Mutating a nanobody against the ribonuclease P protein component

Target, the ribonuclease P protein component from Actinomycetes: MLPAGNRLRRSQDFTLAVRRGRRAGRPLLVVYLYPGPAAEPSAPGHAARCDRSDSHPHAVENRELPPRAGFVVSKAIGGAVVRNRVKRRLRHLVRECLDQLPRGSLLVVRALPAAANASYQELAADLDAALRRLLSPKRQGRSA

Starting nanobody: EVQLVESGGGLVQAGGSLRLSCVASGIILDDDILAWYRQPPGNERDWVATIYDDKTYYADSVKGRFTVSRDNAKNTLYLQMNSLEPEDTATYYCWDAELDIWGQGTLVTVSS

Predicted complex (target, then binder):
Amino acid sequence: MLPAGNRLRRSQDFTLAVRRGRRAGRPLLVVYLYPGPAAEPSAPGHAARCDRSDSHPHAVENRELPPRAGFVVSKAIGGAVVRNRVKRRLRHLVRECLDQLPRGSLLVVRALPAAANASYQELAADLDAALRRLLSPKRQGRSA
Amino acid sequence: EVQLVESGGGLVQAGGSLRLSCVASGIILDDDILAWYRQPPGNERDWVATIYDDKTYYADSVKGRFTVSRDNAKNTLYLQMNSLEPEDTATYYCWDAELDIWGQGTLVTVSS
């Protein structure tokens, strides 16, 4: 089970990760990673005064939040026993990689149909491959 | 008013081929994660194939015989089925994973 501070719970946060995040699809699962808005404020008052000048002035504020993760396991995956087993395995796997996730990020793991009959090791391999892709820098990292 | 509509099912002899289509209306399929499932008579719905970002994935029972593809200009998902076997007899459904919606299905019957 994920610690309470690492659980993604609000539907709007799921939507944000899925619609605004990067996506990596594997045979058993899809991973969405929203790395945290560069401009999202963290707390009342600006936490850092290194003088931002991004499009939204508070790019550094959300770095105080821990990464949060949520899971989507549709009825297409199987019956309740199967879905609960898949969800439990994915939670355990994500718990083992929380340290790799950027602070303030939102992670959503969607099970795909083949996950219903996959081994734990197969799920782990797909999660690792998806995360490696998502956590790599974008190839065009331009600075001004 | 979002709909997925499958077509192309029918009766075919073992060893034959069929191409199924799934046309979307009310949505743009675009880069959605899409899949084909099938439900053999009297059985549960089984996964067949998935397409994501032009990557394709298949159940072991259909690898090498079935090909999933999509044509975004026609808002259509396809399943090309070759070397059909009697065990492929089922109602075939398309599924949009992002919206969690299904088509009504198209029946494929493979005779010996």

The site combines target strands carrying Arg23, Gly25, Arg26, Val30, Tyr32 and Arg110, loop residues Pro27, Ser74 and Leu112, and helical residues including Ala76, Pro113 and Ala114. The nanobody meets it with all three CDR loops and framework residues Tyr37, Trp47 and Trp102. Numbering is sequential along each chain, not by an antibody scheme.

All structures and outcomes here are computed, and none has been measured. Each design is compared with its parent, the best design so far. Mutations are always in the nanobody.

Tyr52 in CDR2 lies against target Gly25 and hydrogen-bonds to its backbone. What does Tyr52 to Thr do?

Prediction: The modelled interface deteriorates sharply, and the nanobody has no reliable placement. Threonine is probably too short to cover the strand surface that glycine leaves open.

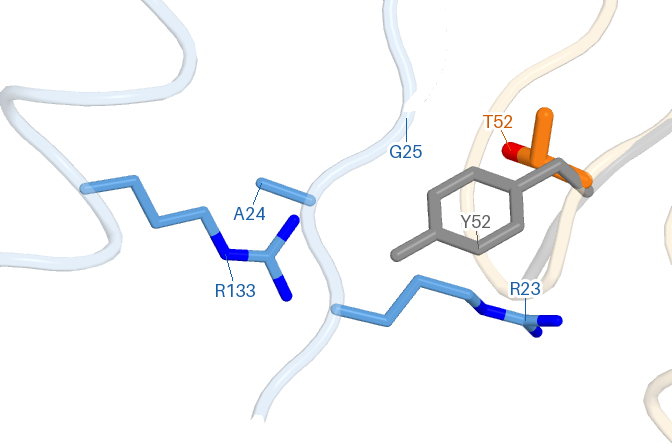
Tyr52 to Thr, overlaid on the parent's pose near target Arg23 and Gly25, with the old side chain gray, the new one orange and target residues blue. These views use one predicted model apiece and draw its polar contacts as dashes; the discussion ignores those that don't recur across predictions.

Ala97 in CDR3 makes a backbone hydrogen bond to target Arg110. How does Ala97 to Val fare?

Prediction: A loss, with the binding mode left uncertain. A branched side chain may disturb that backbone geometry in this parent.

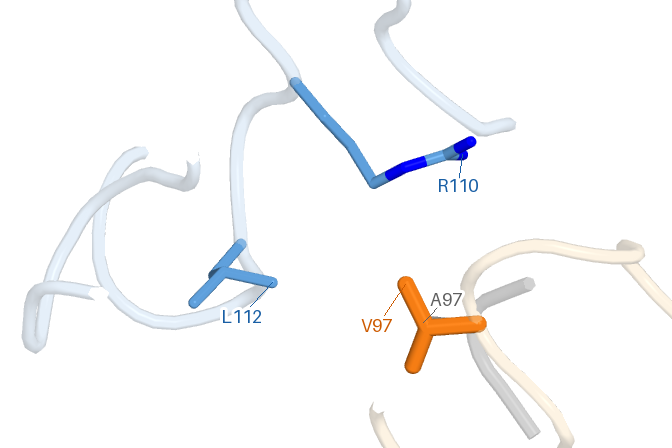
Ala97 to Val beside target Arg110 and Leu112.

What about Asp31 to Arg, Tyr52 to Ile, Tyr57 to Gly and Glu98 to Trp together? On the target, Asp31 makes a backbone hydrogen bond to Arg23, Tyr52 covers Gly25, and Tyr57 rests on Arg26 and Pro27. Glu98 forms salt bridges with Arg23 and Arg110 and a hydrogen bond with Tyr32.

Prediction: The modelled interface deteriorates, and no dependable pose emerges. Removing two acids and adding an arginine plausibly suits this basic surface poorly, though no mutation can be blamed individually.

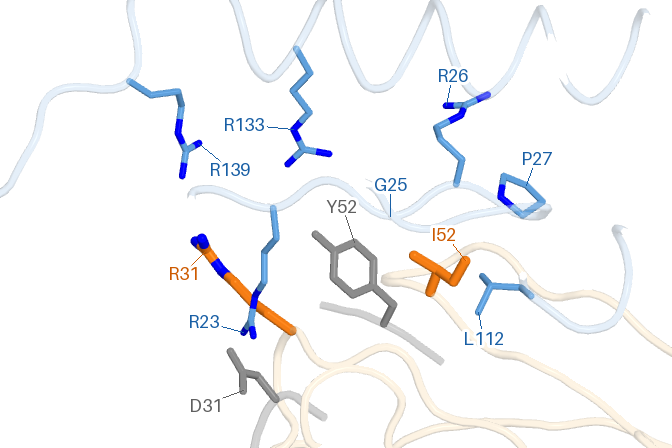
Tyr52 to Ile and Asp31 to Arg near target Arg23, Gly25 and Arg26.

In CDR1, Asp31 bonds to target Arg23, while Ile33 packs against Arg23 and Val30. What follows from Asp31 to Tyr with Ile33 to Met?

Prediction: A large loss, without a settled pose. The bulky ring or the longer, more flexible methionine could spoil the fit.

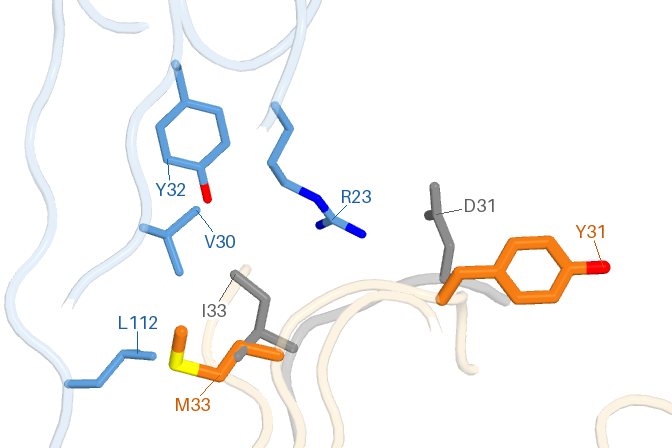
Ile33 to Met and Asp31 to Tyr, overlaid on the parent's pose near target Arg23 and Val30.

Trp95 in CDR3 presses against target Ala76 and Pro113. What is the effect of Trp95 to Phe?

Prediction: The modelled interface deteriorates greatly, and the placement becomes doubtful. A single ring probably cannot fill the space that the indole occupies.

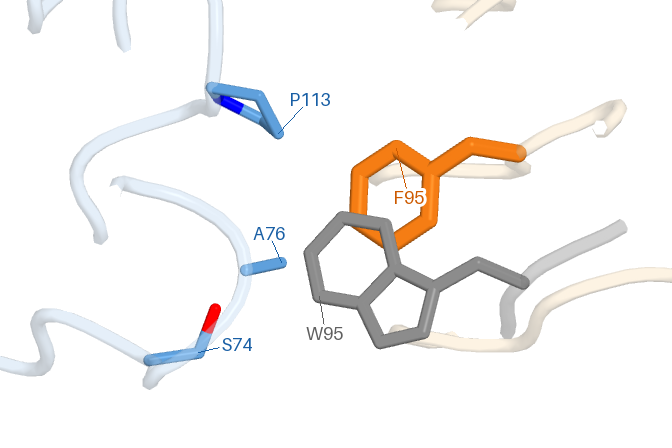
Trp95 to Phe beside target Ser74, Ala76 and Pro113.

Ile33 contacts target Arg23 and Val30, and Tyr57 in CDR2 contacts target Arg26 and Pro27. How do Ile33 to Val and Tyr57 to Phe fare together?

Prediction: The loss is large, and the complex cannot be modelled with confidence. Only a methyl group and a hydroxyl are removed, and the contacts do not reveal which matters.

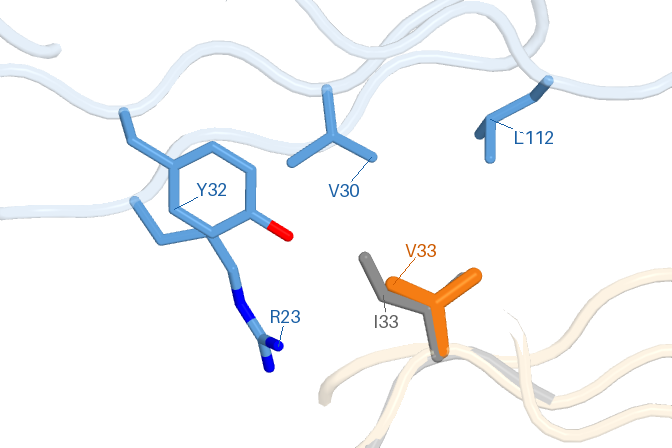
Ile33 to Val, overlaid on the parent's pose near target Arg23, Val30 and Leu112.

What comes of Tyr52 to Leu, Lys55 to Gln, Tyr57 to Val and Leu99 to Lys? The tyrosines cover target Gly25 to Pro27, Lys55 sits near the like charge of target Arg133, and Leu99 has no steady contact.

Prediction: A large gain, and this design becomes the parent. Leu52 packs against target Gly25 and Arg26, Gln55 hydrogen-bonds to the Gly25 backbone, and Val57 touches Pro27. Lys99 also lacks a steady contact. Ile33 now reaches target Leu112, while Glu98 loses its salt bridge to Arg110 and Asp100 its hydrogen bond to Ser74. Smaller aliphatic side chains may let CDR2 settle more snugly, but the four mutations share the credit.

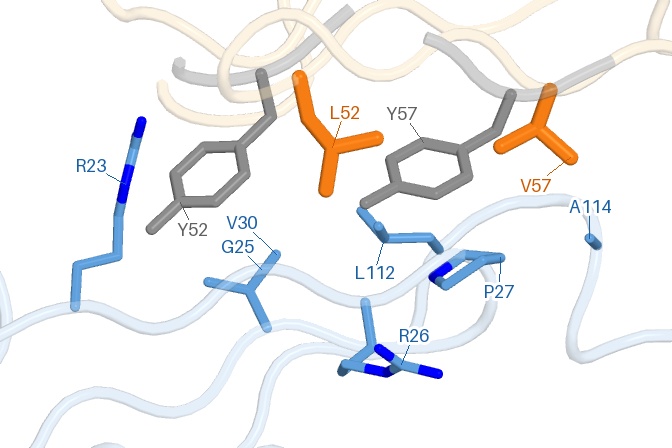
Tyr52 to Leu and Tyr57 to Val near target Gly25, Arg26 and Pro27.

Val57 touches target Pro27, and Trp95 now lies against target Ser74, Ala76 and Pro113. What happens with Val57 to Tyr and Trp95 to Tyr?

Prediction: The modelled interface deteriorates severely, leaving no trustworthy pose. The phenylalanine result makes the smaller ring at 95 a suspect, although Tyr57 may contribute.

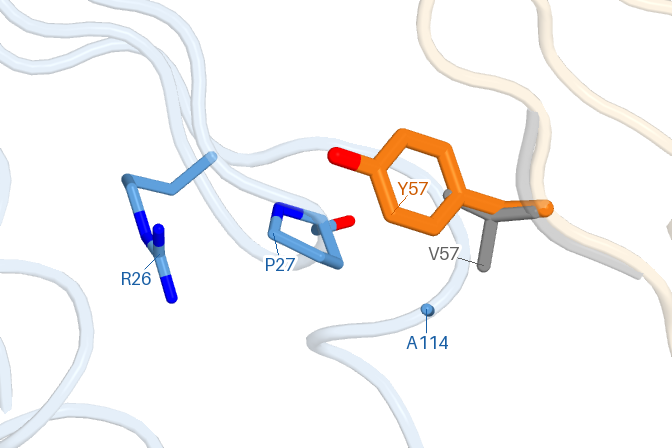
Val57 to Tyr, overlaid on the parent's pose near target Arg26 and Pro27.

Leu52 covers target Gly25 and Arg26, while Asp100 in CDR3 only grazes target Ser74. How does Leu52 to Asn with Asp100 to Thr compare?

Prediction: A heavy loss, with the docking unresolved. Asparagine is close to leucine in size but polar, so it may pack poorly here. The lost negative charge could also count.

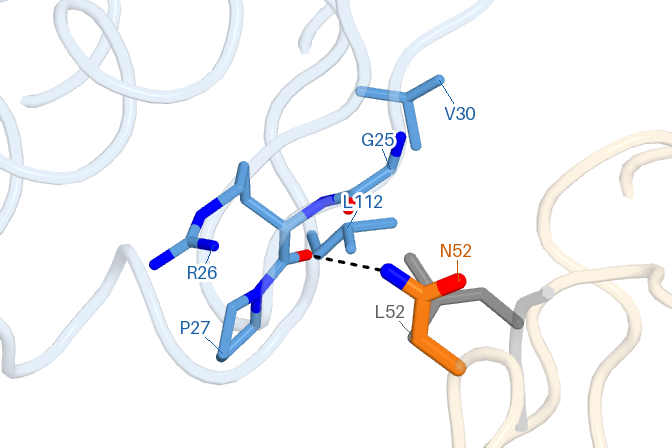
Leu52 to Asn near target Gly25, Arg26 and Val30.

Ala97 still makes its backbone hydrogen bond to target Arg110. What does Ala97 to Lys bring?

Prediction: The modelled interface deteriorates markedly, and no convincing arrangement is found. A long, positive side chain is probably crowded and repelled beside the arginine.

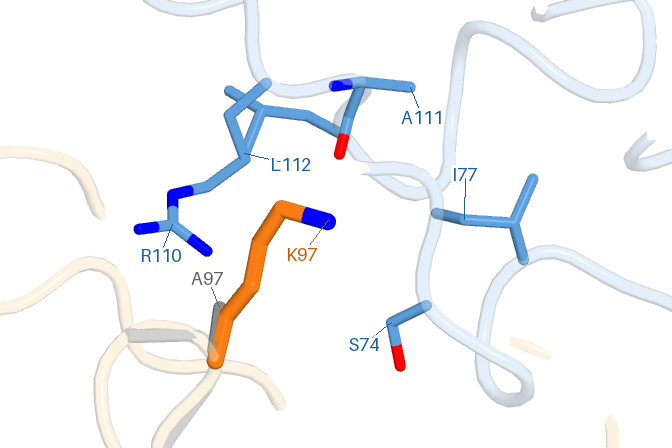
Ala97 to Lys, overlaid on the parent's pose near target Ile77, Arg110 and Leu112.

With Leu52 resting on target Gly25 and Arg26, what does Leu52 to Ala do by itself?

Prediction: A large loss, and the pose is no longer secure. As with threonine, a short side chain probably leaves a gap over the strand.

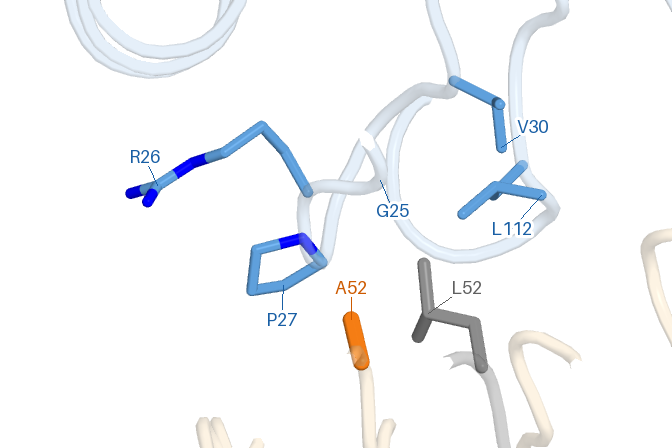
Leu52 to Ala near target Gly25, Arg26 and Pro27.

Leu52 meets target Gly25 and Arg26, and Trp95 meets target Ser74, Ala76 and Pro113. What results from Leu52 to Trp plus Trp95 to Ile?

Prediction: The modelled interface deteriorates steeply, with no clear binding mode. Tryptophan may be too bulky at 52, isoleucine too small at 95, or both.

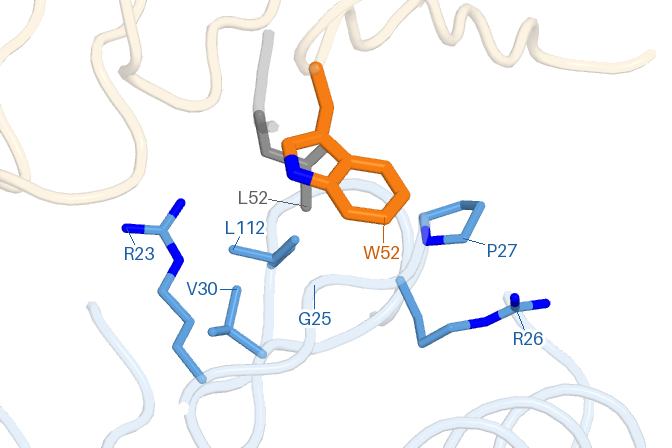
Leu52 to Trp near target Arg23, Gly25 and Arg26.

Asp31 keeps its backbone hydrogen bond to target Arg23, and Gln55 bonds to the backbone of target Gly25. What is the outcome of Asp31 to Gln with Gln55 to Lys?

Prediction: The modelled interface improves, and both mutations are carried forward. Gln31 retains the backbone bond, which needs no particular side chain. The restored Lys55 gives up the bond to Gly25 and again sits near target Arg133. These contacts do not explain the gain.

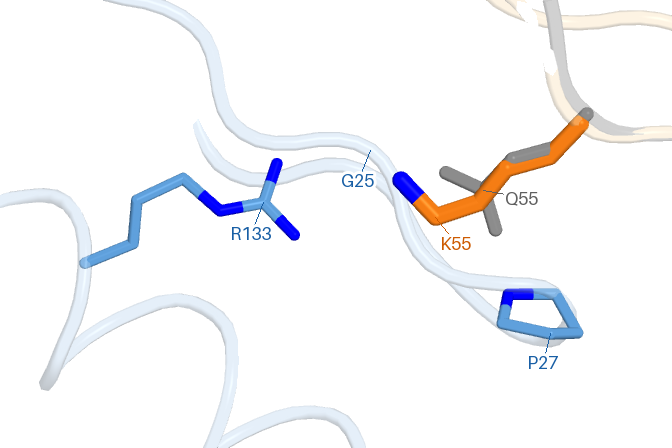
Gln55 to Lys near target Gly25, Pro27 and Arg133.

Trp95 still spans target Ser74, Ala76 and Pro113. How does Trp95 to Phe fare in this parent?

Prediction: Again a large loss, with an unreliable pose. The same result in two backgrounds suggests that this patch needs the full indole.

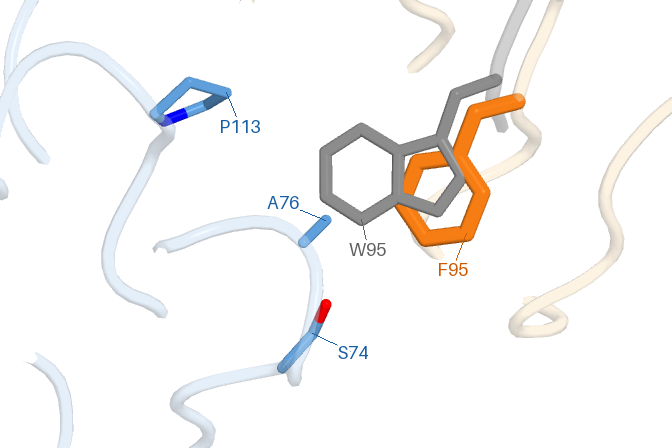
Trp95 to Phe beside target Ser74, Ala76 and Pro113.

Ile33 now packs against target Val30 and Leu112, and Leu52 against target Gly25 and Arg26. What about Ile33 to Leu with Leu52 to Tyr?

Prediction: The modelled interface deteriorates drastically, and the nanobody's position is uncertain. The starting design accommodates Tyr52, so the cause may be the altered branching at 33, or a ring that no longer suits its neighbours.

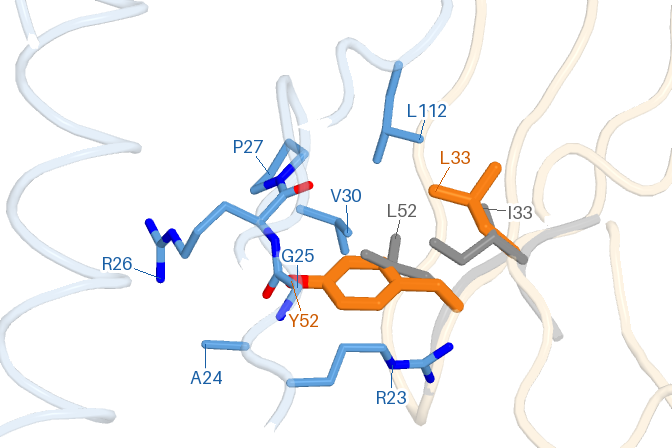
Leu52 to Tyr and Ile33 to Leu, overlaid on the parent's pose near target Gly25, Val30 and Leu112.

Ala97 now only brushes target Arg110. What does Ala97 to Val do here?

Prediction: A gain, and the mutation is kept. Val97 lightly touches target Arg110 and Leu112, and Ile33 regains contact with target Arg23. The same mutation is a predicted loss in the starting design. Perhaps, with the backbone bond to Arg110 already gone, valine can add some nonpolar contact without disrupting anything.

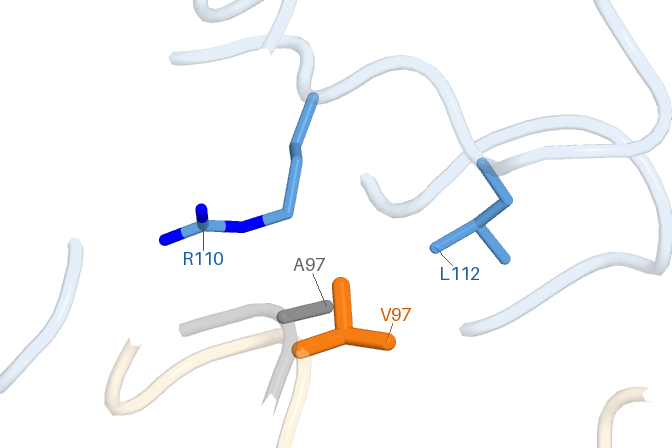
Ala97 to Val beside target Arg110 and Leu112.

This is the best design overall, with a confidently modelled interface and a large predicted gain over the start. It carries Asp31 to Gln, Tyr52 to Leu, Tyr57 to Val, Ala97 to Val and Leu99 to Lys.

Final nanobody: EVQLVESGGGLVQAGGSLRLSCVASGIILDQDILAWYRQPPGNERDWVATILDDKTVYADSVKGRFTVSRDNAKNTLYLQMNSLEPEDTATYYCWDVEKDIWGQGTLVTVSS

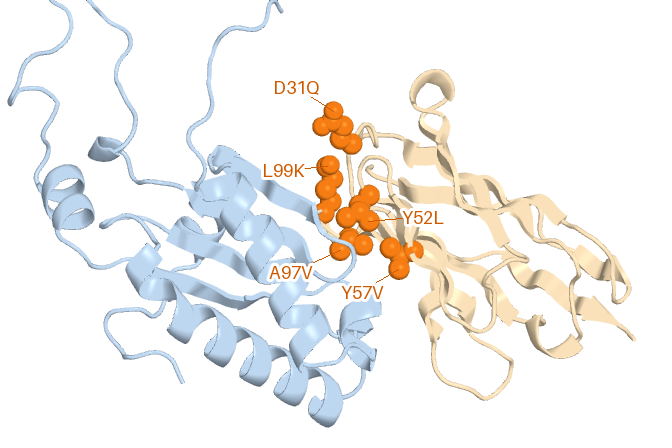
The whole final complex, with the target pale blue, the nanobody pale orange and side chains that differ from the start as orange spheres.

For this target, the predictions favor closely fitted nonpolar packing supported by a few polar contacts. The clearest preferences are tryptophan at nanobody position 95, against target Ser74 and Ala76, and a substantial hydrophobic side chain at 52, with leucine covering target Gly25 and Arg26 in the best design. Ile33 contacts target Arg23, Val30 and Leu112, and every design replacing it loses, though always alongside another mutation. Val57 rests on target Pro27, and valine suits position 97 only in the later background.

Nanobody Gln31 makes a backbone hydrogen bond to target Arg23, while Glu98 forms a salt bridge with that arginine and a hydrogen bond with Tyr32. Framework Tyr37, Trp47 and Trp102, never mutated, cover target Ala76, Pro113 and Ala114, with Tyr37 also bonding to the Ala76 backbone.

The predictions argue against short side chains at 52, anything smaller than tryptophan at 95, and lysine at 97. Positive charge need not be avoided everywhere, since the best design keeps Lys55 close to target Arg26.